# Designing an antibody Fv against a Lachnospiraceae divergent AAA domain protein

Target sequence: MPINADNLSKSADKVSKNADNLSAQYRLILNYVKENKKITSHQAELLLKVKQRRAREILSKMTQSGMLKKQGAYRSTIYVMNDRM

Starting Fv, with heavy and light chains each numbered sequentially: VH: DVQLVESGGGLVQPGGSLRLSCTVSGISLSSTDMTWVRQAPGKGLEYIGYISTGGSTYYADSVKGRFTISKDTSKNTVYLQMNSLRAEDTAVYYCARQLEGMYATPLWGQGTLVTVSS VL: DIQMTQSPSTLSASVGDRVTITCQSSQNLGDSNYLSWYQQKPGKAPKLLIYWADFPLSGVPSRFSGSGSGTEFTLTISSLQPDDFATYYCAGARSTPLVTFGQGTKLEIK

The two are predicted to dock like this:
């Protein structure tokens, strides 16, 4: 008996919603950086309406993935487009 | 820089098994999703499987039950175990990064050829 | 399961031409538009050009643009260059991390 497509669809919808939320956040940040050349973690907090820890997590994921490049340190940290993604 | 290098391809008889490796450098395997895509000679691309950062796997119907994706984060390597091989599995096999939130693969390895023939 | 249908299968064009390749999905891909475009040259791995239907990867020449939503998507090359002769694939996803590639469009020199 084949696996019911409705059961697979229900589980897949939960995975898709998590990915959709992340996709929307990445798109907002990338559009911001394209227009403004850079973004800080504070600007990401405001843009995404999330707390500082979450904003830093998202920027870290984007840097590890190669979407962004981190420059500077501590309070001078900025994130720019990564030309080598 | 991030690099992906496949290895382990070769000639194998129908019904046989083969394990491919994809060694990742420049990033930790714990921070990226990985996918396998194949291309039969002269044919198009076929997405065959995926492994998440957390180790969850998904497979295309054409390989489900015969292929298994796994990883060893200490070696920064993803594996494709291929069992019960058929002639139609003959292809170049690529590993690639898949980015969460994109369902797209910005970085690919060079590919490794698997030939399934008597 | 999603099926992706590209047209045309083969396209002959000259340097300087504006070319358009279409990709049609059997299912609406939703608001996230998980549709991507790849370029592949013989003997080489594919290169991602565009994701989210219309978002170019950093470093992709500006002559490449994507558009569309739902079920119909388009890759446009505004002024074809010699380096652009290749095979192009779309890939779509809806609700799983598994994607489906279109069958490809071979762009040849006229």
């Amino acid at each position: 008996m084949p696996i019911n497509a409705d059961n697979l669809s229900k589980s897949a919808d939960k995975v898709s919603k998590n990915a959709d939320n992340l996709s929307a956040q990445y798109r907002l940040i990338l559009n911001y950086v394209k227009e403004n050349k850079k973004i800080t973690s504070h600007q990401a907090e405001l843009l995404l309406k999330v707390k500082q820890r979450r904003a830093r997590e998202i920027l870290s994921k984007m840097t590890q993935s190669g979407m962004l490049k981190k420059q500077g340190a501590y309070r001078s940290t900025i994130y720019v487009m990564n030309d080598r993604m | 820089d991030v690099q992906l290098v496949e290895s382990g391809g070769g000639l194998v008889q129908p019904g046989g098994s083969l394990r491919l490796s994809c060694t990742v450098s420049g990033i930790s395997l714990s921070s990226t999703d990985m996918t396998w895509v194949r291309q039969a000679p002269g044919k198009g691309l076929e997405y065959i499987g995926y492994i998440s950062t957390g180790g969850s796997t998904y497979y295309a119907d054409s390989v489900k039950g015969r292929f298994t994706i796994s990883k060893d984060t200490s070696k920064n390597t993803v594996y494709l175990q291929m069992n019960s091989l058929r002639a139609e599995d003959t292809a170049v096999y690529y590993c690639a990064r898949q980015l969460e939130g994109m369902y797209a693969t910005p970085l690919w390895g060079q590919g490794t050829l698997v030939t399934v023939s008597s | 399961d999603i099926q992706m249908t590209q047209s045309p299968s083969t396209l002959s064009a000259s340097v300087g031409d504006r070319v358009t390749i279409t990709c049609q999905s059997s299912q609406n891909l939703g608001d996230s538009n998980y549709l991507s475009w790849y370029q592949q040259k013989p003997g080489k791995a594919p290169k991602l050009l565009i994701y989210w239907a219309d978002f170019p990867l950093s470093g992709v020449p500006s002559r490449f643009s994507g558009s569309g939503s739902g079920t119909e998507f388009t890759l446009t090359i505004s002024s074809l260059q010699p380096d652009d002769f290749a095979t192009y694939y779309c890939a779509g996803a809806r609700s799983t991390p598994l994607v489906t590639f279109g069958q490809g469009t071979k762009l040849e020199i006229k």

All structures and binding outcomes here are computed predictions, with no affinity measurements behind them.

## The light-chain aromatics and the heavy-chain loops

What happens with heavy S31N and light F55H? Heavy S31, in CDR-H1, grazes target Q64, while light F55, in CDR-L2, rests against target L30 and K34.

Prediction: Computed binding is essentially unchanged, so the starting design remains the current lead. Heavy N31 brushes target K61, and light H55 only skims target R27 and L30. New CDR-H3 contacts with target A19, Y26 and Q64 may offset the looser packing.

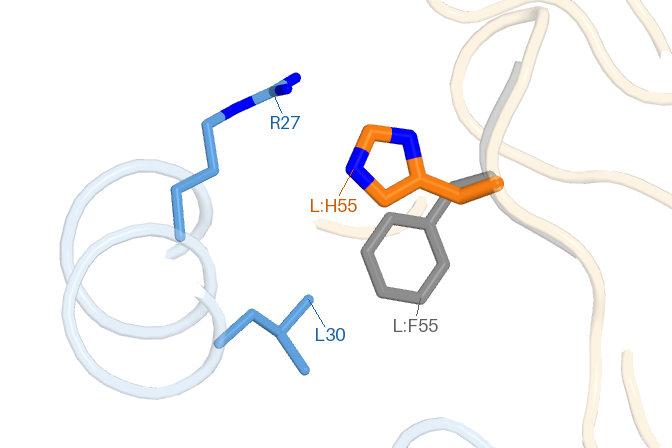
Light F55H near target R27 and L30, with the old binder overlaid on the new pose, the old side chain gray, the new one orange and target residues blue. Only one of the repeated predictions is pictured each time, with dashes for its possible hydrogen bonds; some don't hold up in repeat predictions, and the text doesn't count them.

How does heavy G101N fare alongside light F55V? The glycine, in CDR-H3, hydrogen-bonds through its backbone to target S23, and the phenylalanine covers target L30 and K34.

Prediction: Computed binding goes down sharply, and the model cannot place the mutant reliably. A polar amide may suit heavy 101 poorly, or valine may be too short at light 55.

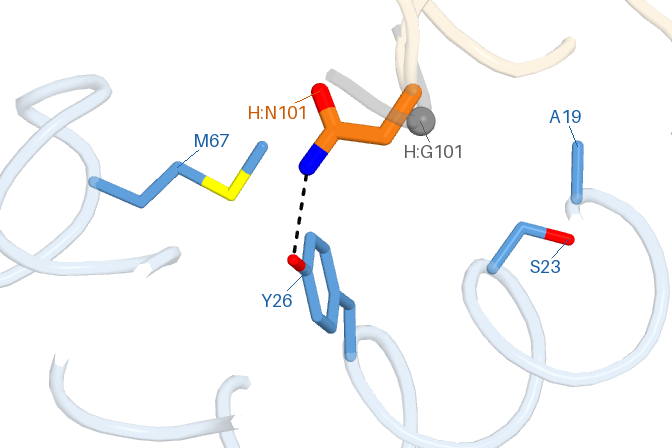
Heavy G101N with target A19, S23, Y26 and M67.

What about heavy I27N with light W52E? Heavy I27, in CDR-H1, only brushes target Q64. Light W52, in CDR-L2, lies against target Y26, R27 and L30 and hydrogen-bonds to S23 and R27.

Prediction: Predicted affinity decreases, and the pose is uncertain. Losing the tryptophan is the likelier cause, since glutamate cannot replace its broad nonpolar face.

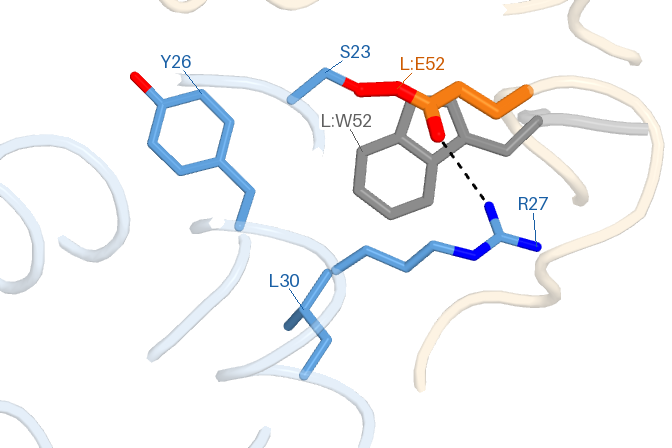
Light W52E with target S23, Y26, R27 and L30.

What follows from heavy Y103L and light Y34I? Heavy Y103, in CDR-H3, grazes target A19. Light Y34, in CDR-L1, hydrogen-bonds to target D20 and the A19 backbone and packs against D20 and S23.

Prediction: Predicted binding is reduced, with no dependable pose. Isoleucine lacks the tyrosine's hydrogen-bonding hydroxyl, but either substitution could be responsible.

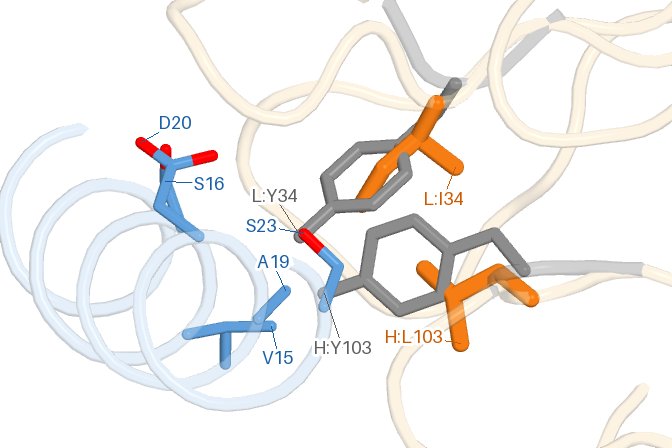
Light Y34I and heavy Y103L near target S16, A19, D20 and S23.

## The helical surface around target D20 and S23

What does light S95T do? This CDR-L3 serine makes glancing contact with target S16.

Prediction: Predicted affinity holds steady, and the current lead stays. Threonine only skims target A12 and S16, so its extra methyl probably buries little surface.

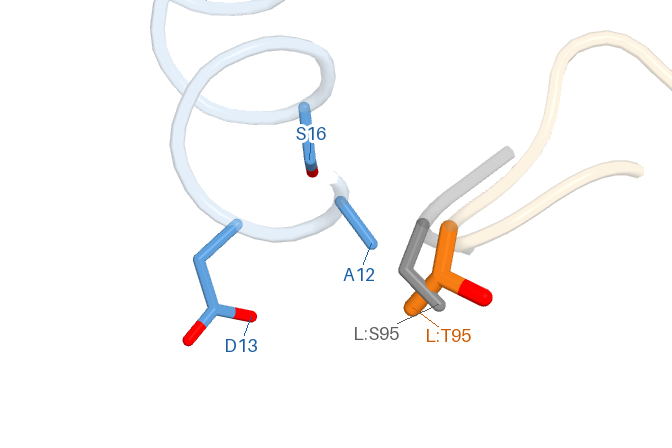
Light S95T with target A12, D13 and S16.

What if heavy P106R accompanies light Y34L? The CDR-H3 proline grazes target M85, and the tyrosine engages target A19, D20 and S23.

Prediction: Computed binding stays about level, so neither substitution is kept. The pose shifts, and light L34 has no lasting target contact. Heavy R106 hydrogen-bonds to the target Q64 backbone and leans on S65, while heavy R97 and L99 gain contacts. These may compensate for the missing tyrosine.

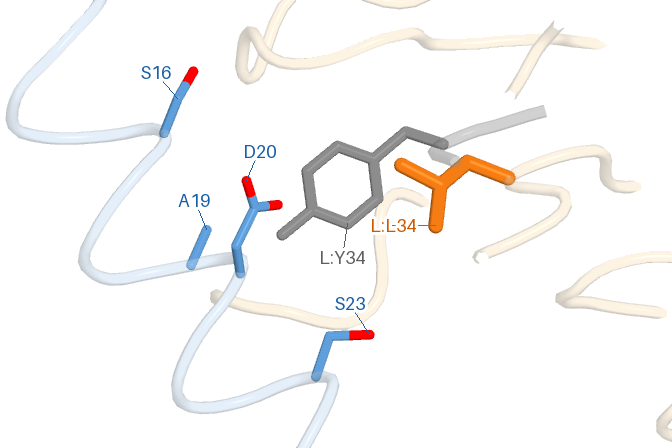
Light Y34L with target S16, A19, D20 and S23.

How does heavy G101L behave alone? The glycine offers target S23 a backbone hydrogen bond and has no side chain to pack.

Prediction: Predicted affinity increases, and this mutant becomes the current lead. Leucine nestles against target A19, L22 and Y26, probably burying a hydrophobic patch that glycine leaves open. Light F55 trades target K34 for N31, and light S58 settles against target D83.

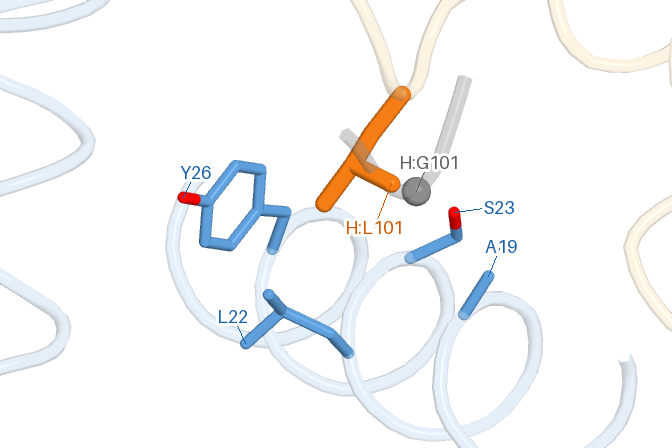
Heavy G101L with target A19, L22, S23 and Y26.

What comes of heavy S31H plus light D31S? In the current lead, heavy S31 has no consistent target contact. Light D31, in CDR-L1, sits near the similarly charged target D20.

Prediction: Computed binding goes up, and both substitutions join the current lead. Heavy H31 packs against and hydrogen-bonds to target Q64. Light S31 merely brushes target D20, which gains a salt bridge with light R94. Added contact and relief of repulsion are both plausible causes, and this mutant cannot separate them.

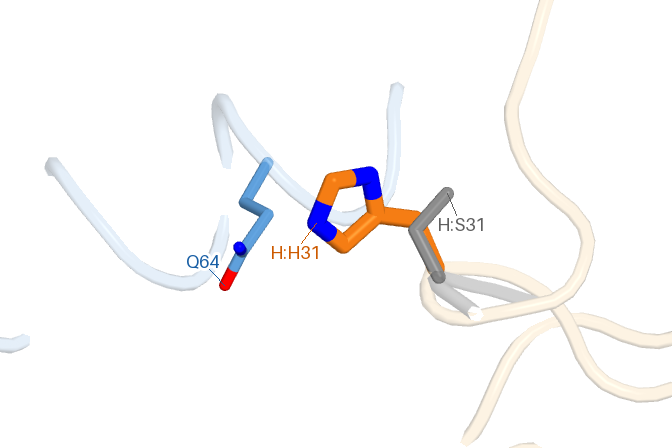
Heavy S31H beside target Q64.

What is the effect of heavy L101G with light S32G? The leucine covers target A19, L22 and Y26, and its backbone bonds to S23. Light S32, in CDR-L1, hydrogen-bonds to the target D20 backbone.

Prediction: Predicted binding is reduced. Heavy G101 keeps the backbone bond but loses the packing, while light G32 only grazes target D20 and S23. Light R94 also lets go of target S16 and D20. Both the uncovered patch and the thinner polar network probably matter.

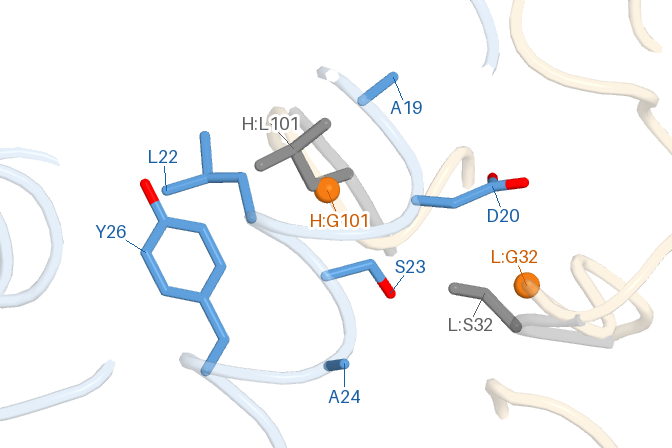
Heavy L101G and light S32G near target A19, D20, L22, S23 and Y26.

## CDR-H3, CDR-L2 and the target surfaces they face

What happens when heavy L107I is paired with light D54F? Heavy L107, in CDR-H3, skims target M85. Light D54, in CDR-L2, forms a salt bridge with target R27.

Prediction: Predicted affinity decreases steeply. Heavy I107 packs against target M85, but light F54 finds no stable partner, and several hydrogen bonds around target S23 and R27 rearrange. Loss of the salt bridge is the likeliest explanation, though it is not tested alone.

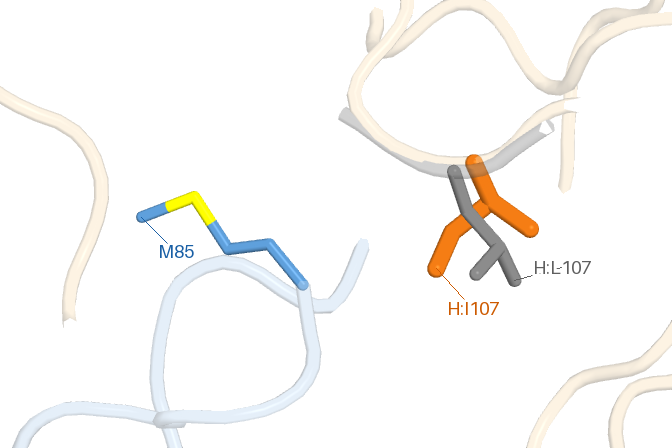
Heavy L107I beside target M85.

How do heavy L101R and heavy P106K fare together? The leucine sits on target A19, L22 and Y26, and the proline now rests against target M85.

Prediction: Computed binding goes down a long way, and no trustworthy pose emerges. Both substitutions bring positive charge to largely nonpolar surfaces. Since arginine at heavy 106 is tolerated in an earlier mutant, heavy R101 is the stronger suspect.

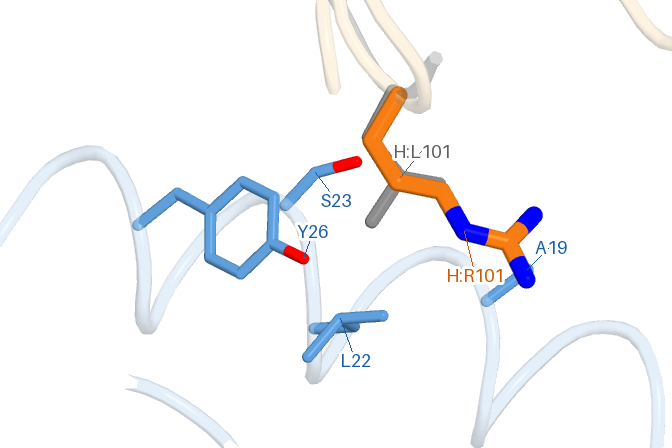
Heavy L101R with target A19, L22, S23 and Y26.

What does heavy L101G do by itself? Again the leucine starts out against target A19, L22 and Y26, with its backbone bonded to S23.

Prediction: Predicted binding is reduced. Glycine hardly reaches target S23, and light S32 and R94 lose their bonds to target D20. This substitution isolates the leucine's contribution and suggests that it also steadies neighboring contacts.

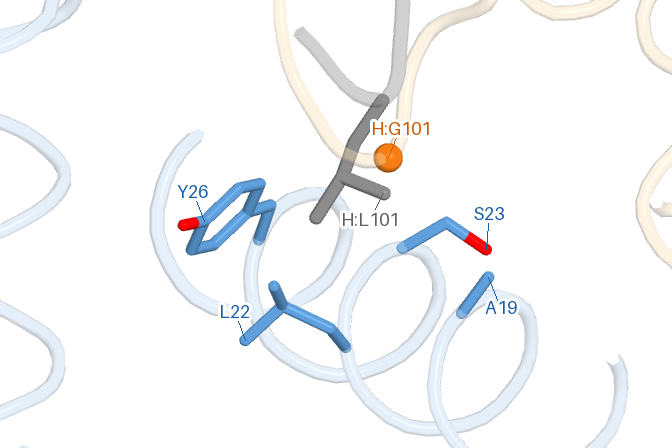
Heavy L101G with target A19, L22, S23 and Y26.

And heavy L101V? It puts a shorter hydrophobic side chain in place of the leucine on target A19, L22 and Y26.

Prediction: Predicted affinity decreases. Valine contacts target L22, S23 and Y26 but misses A19, and light-chain hydrogen bonds to target S16 and D20 disappear. The patch seems to need leucine's reach as well as its nonpolar character.

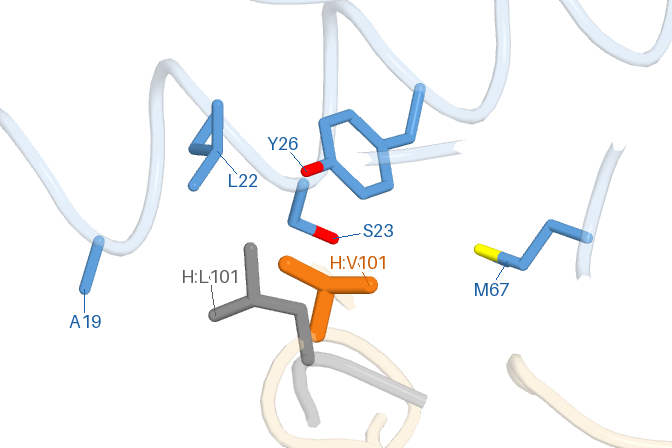
Heavy L101V with target A19, L22, S23, Y26 and M67.

What results from light W52D and light F55Y? The tryptophan spans target Y26, R27 and L30, with a backbone hydrogen bond to R27. The phenylalanine lies against target R27, L30 and N31.

Prediction: Predicted binding is greatly reduced, and the pose is unresolved. Tyrosine preserves the ring at light 55, so suspicion falls on light D52. As with glutamate, a nearby arginine apparently cannot make an acid a substitute for tryptophan.

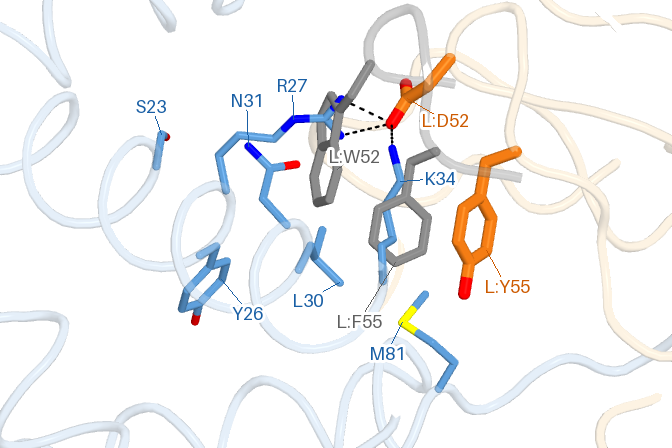
Light W52D and F55Y near target Y26, R27, L30, N31 and K34.

What does heavy P106Y bring? In the current lead, the proline packs against target M85.

Prediction: Computed binding goes down. Tyrosine still touches target M85, but heavy M102 no longer does, and light W52 and F55 lose a bond to target R27 and packing on N31, respectively. The bulky ring may unsettle its neighbors.

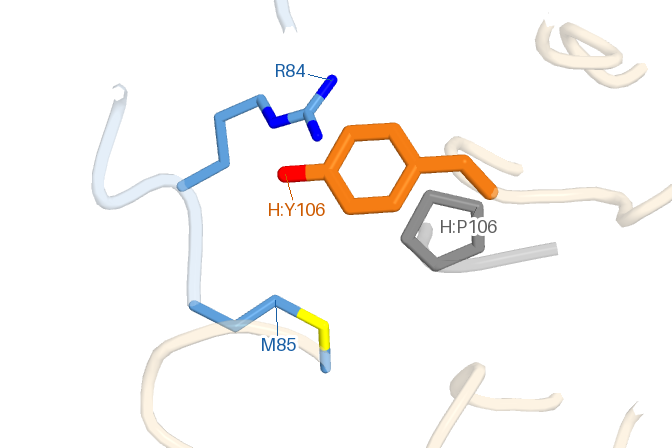
Heavy P106Y with target R84 and M85.

How do heavy L99I and heavy L107N perform? Both sit in CDR-H3, where L99 contacts target M67 and M85 and L107 grazes M85.

Prediction: Predicted binding is improved, and the current lead takes on both substitutions. Heavy I99 retains only target M85, heavy N107 still just grazes it, and a few interactions elsewhere vanish. The contacts do not explain the gain, and neither substitution can be credited alone.

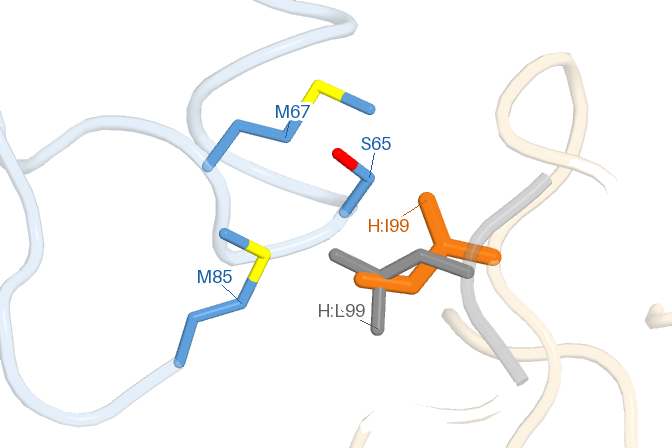
Heavy L99I with target S65, M67 and M85.

What about heavy T32A and light P97Y? Neither the CDR-H1 threonine nor the CDR-L3 proline touches the target consistently.

Prediction: Predicted affinity is about the same, and the current lead stands. Neither new residue makes lasting contact, probably because both lie outside the binding surface.

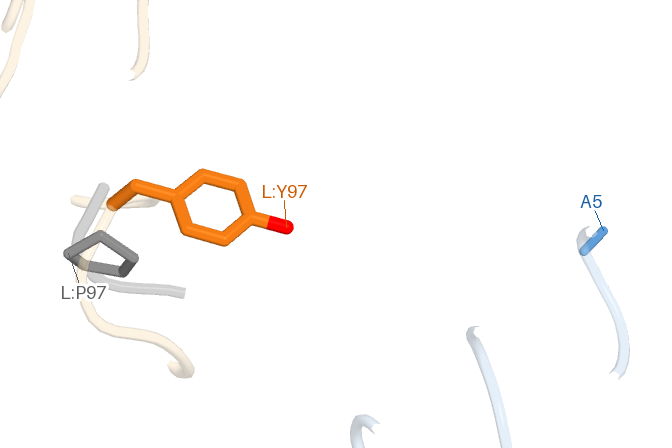
Light P97Y with target A5.

## The complete interface

The best design carries heavy S31H, L99I, G101L and L107N, plus light D31S. Its computed binding is far above that of the starting design, and its interface is modelled with confidence.

Final Fv: VH: DVQLVESGGGLVQPGGSLRLSCTVSGISLSHTDMTWVRQAPGKGLEYIGYISTGGSTYYADSVKGRFTISKDTSKNTVYLQMNSLRAEDTAVYYCARQIELMYATPNWGQGTLVTVSS VL: DIQMTQSPSTLSASVGDRVTITCQSSQNLGSSNYLSWYQQKPGKAPKLLIYWADFPLSGVPSRFSGSGSGTEFTLTISSLQPDDFATYYCAGARSTPLVTFGQGTKLEIK

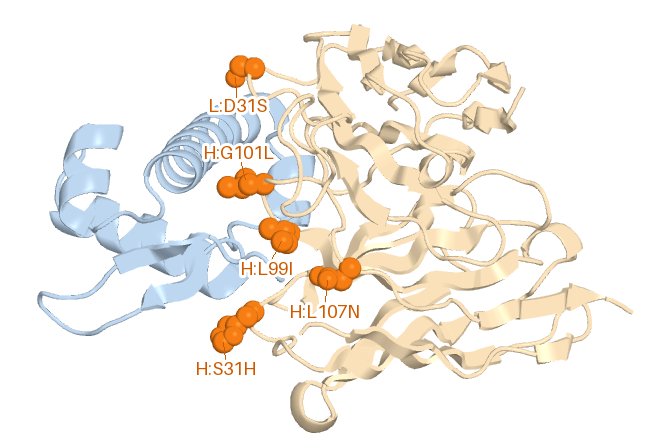
The final complex, with the target pale blue, the binder pale orange and side chains that differ from the start shown as orange spheres.

The predictions favor hydrophobic coverage of the target's helical face. The clearest evidence is at heavy 101, where leucine covers target A19, L22 and Y26 and outperforms glycine and valine. Tryptophan at light 52 and phenylalanine at light 55 extend the coverage over target R27 and L30. Heavy I99, heavy M102 and light L57 gather around the target's loop residue M85, with heavy M102 also reaching target M67.

Around this packing, the models favor matched polar groups: an acid at light 54 for target R27, histidine at heavy 31 for target Q64, and a neutral residue at light 31 near target D20. Light S32 and Y34 hydrogen-bond to target D20 and S23. Heavy D1, heavy R97 and light S58 pair with target R84, the S65 backbone and D83, respectively, though none is varied here.

The predictions argue against shrinking heavy 101 or putting tyrosine at heavy 106. More tentatively, because these substitutions come in pairs, they also disfavor polar or charged residues at heavy 101, acids at light 52 and removal of the charge at light 54.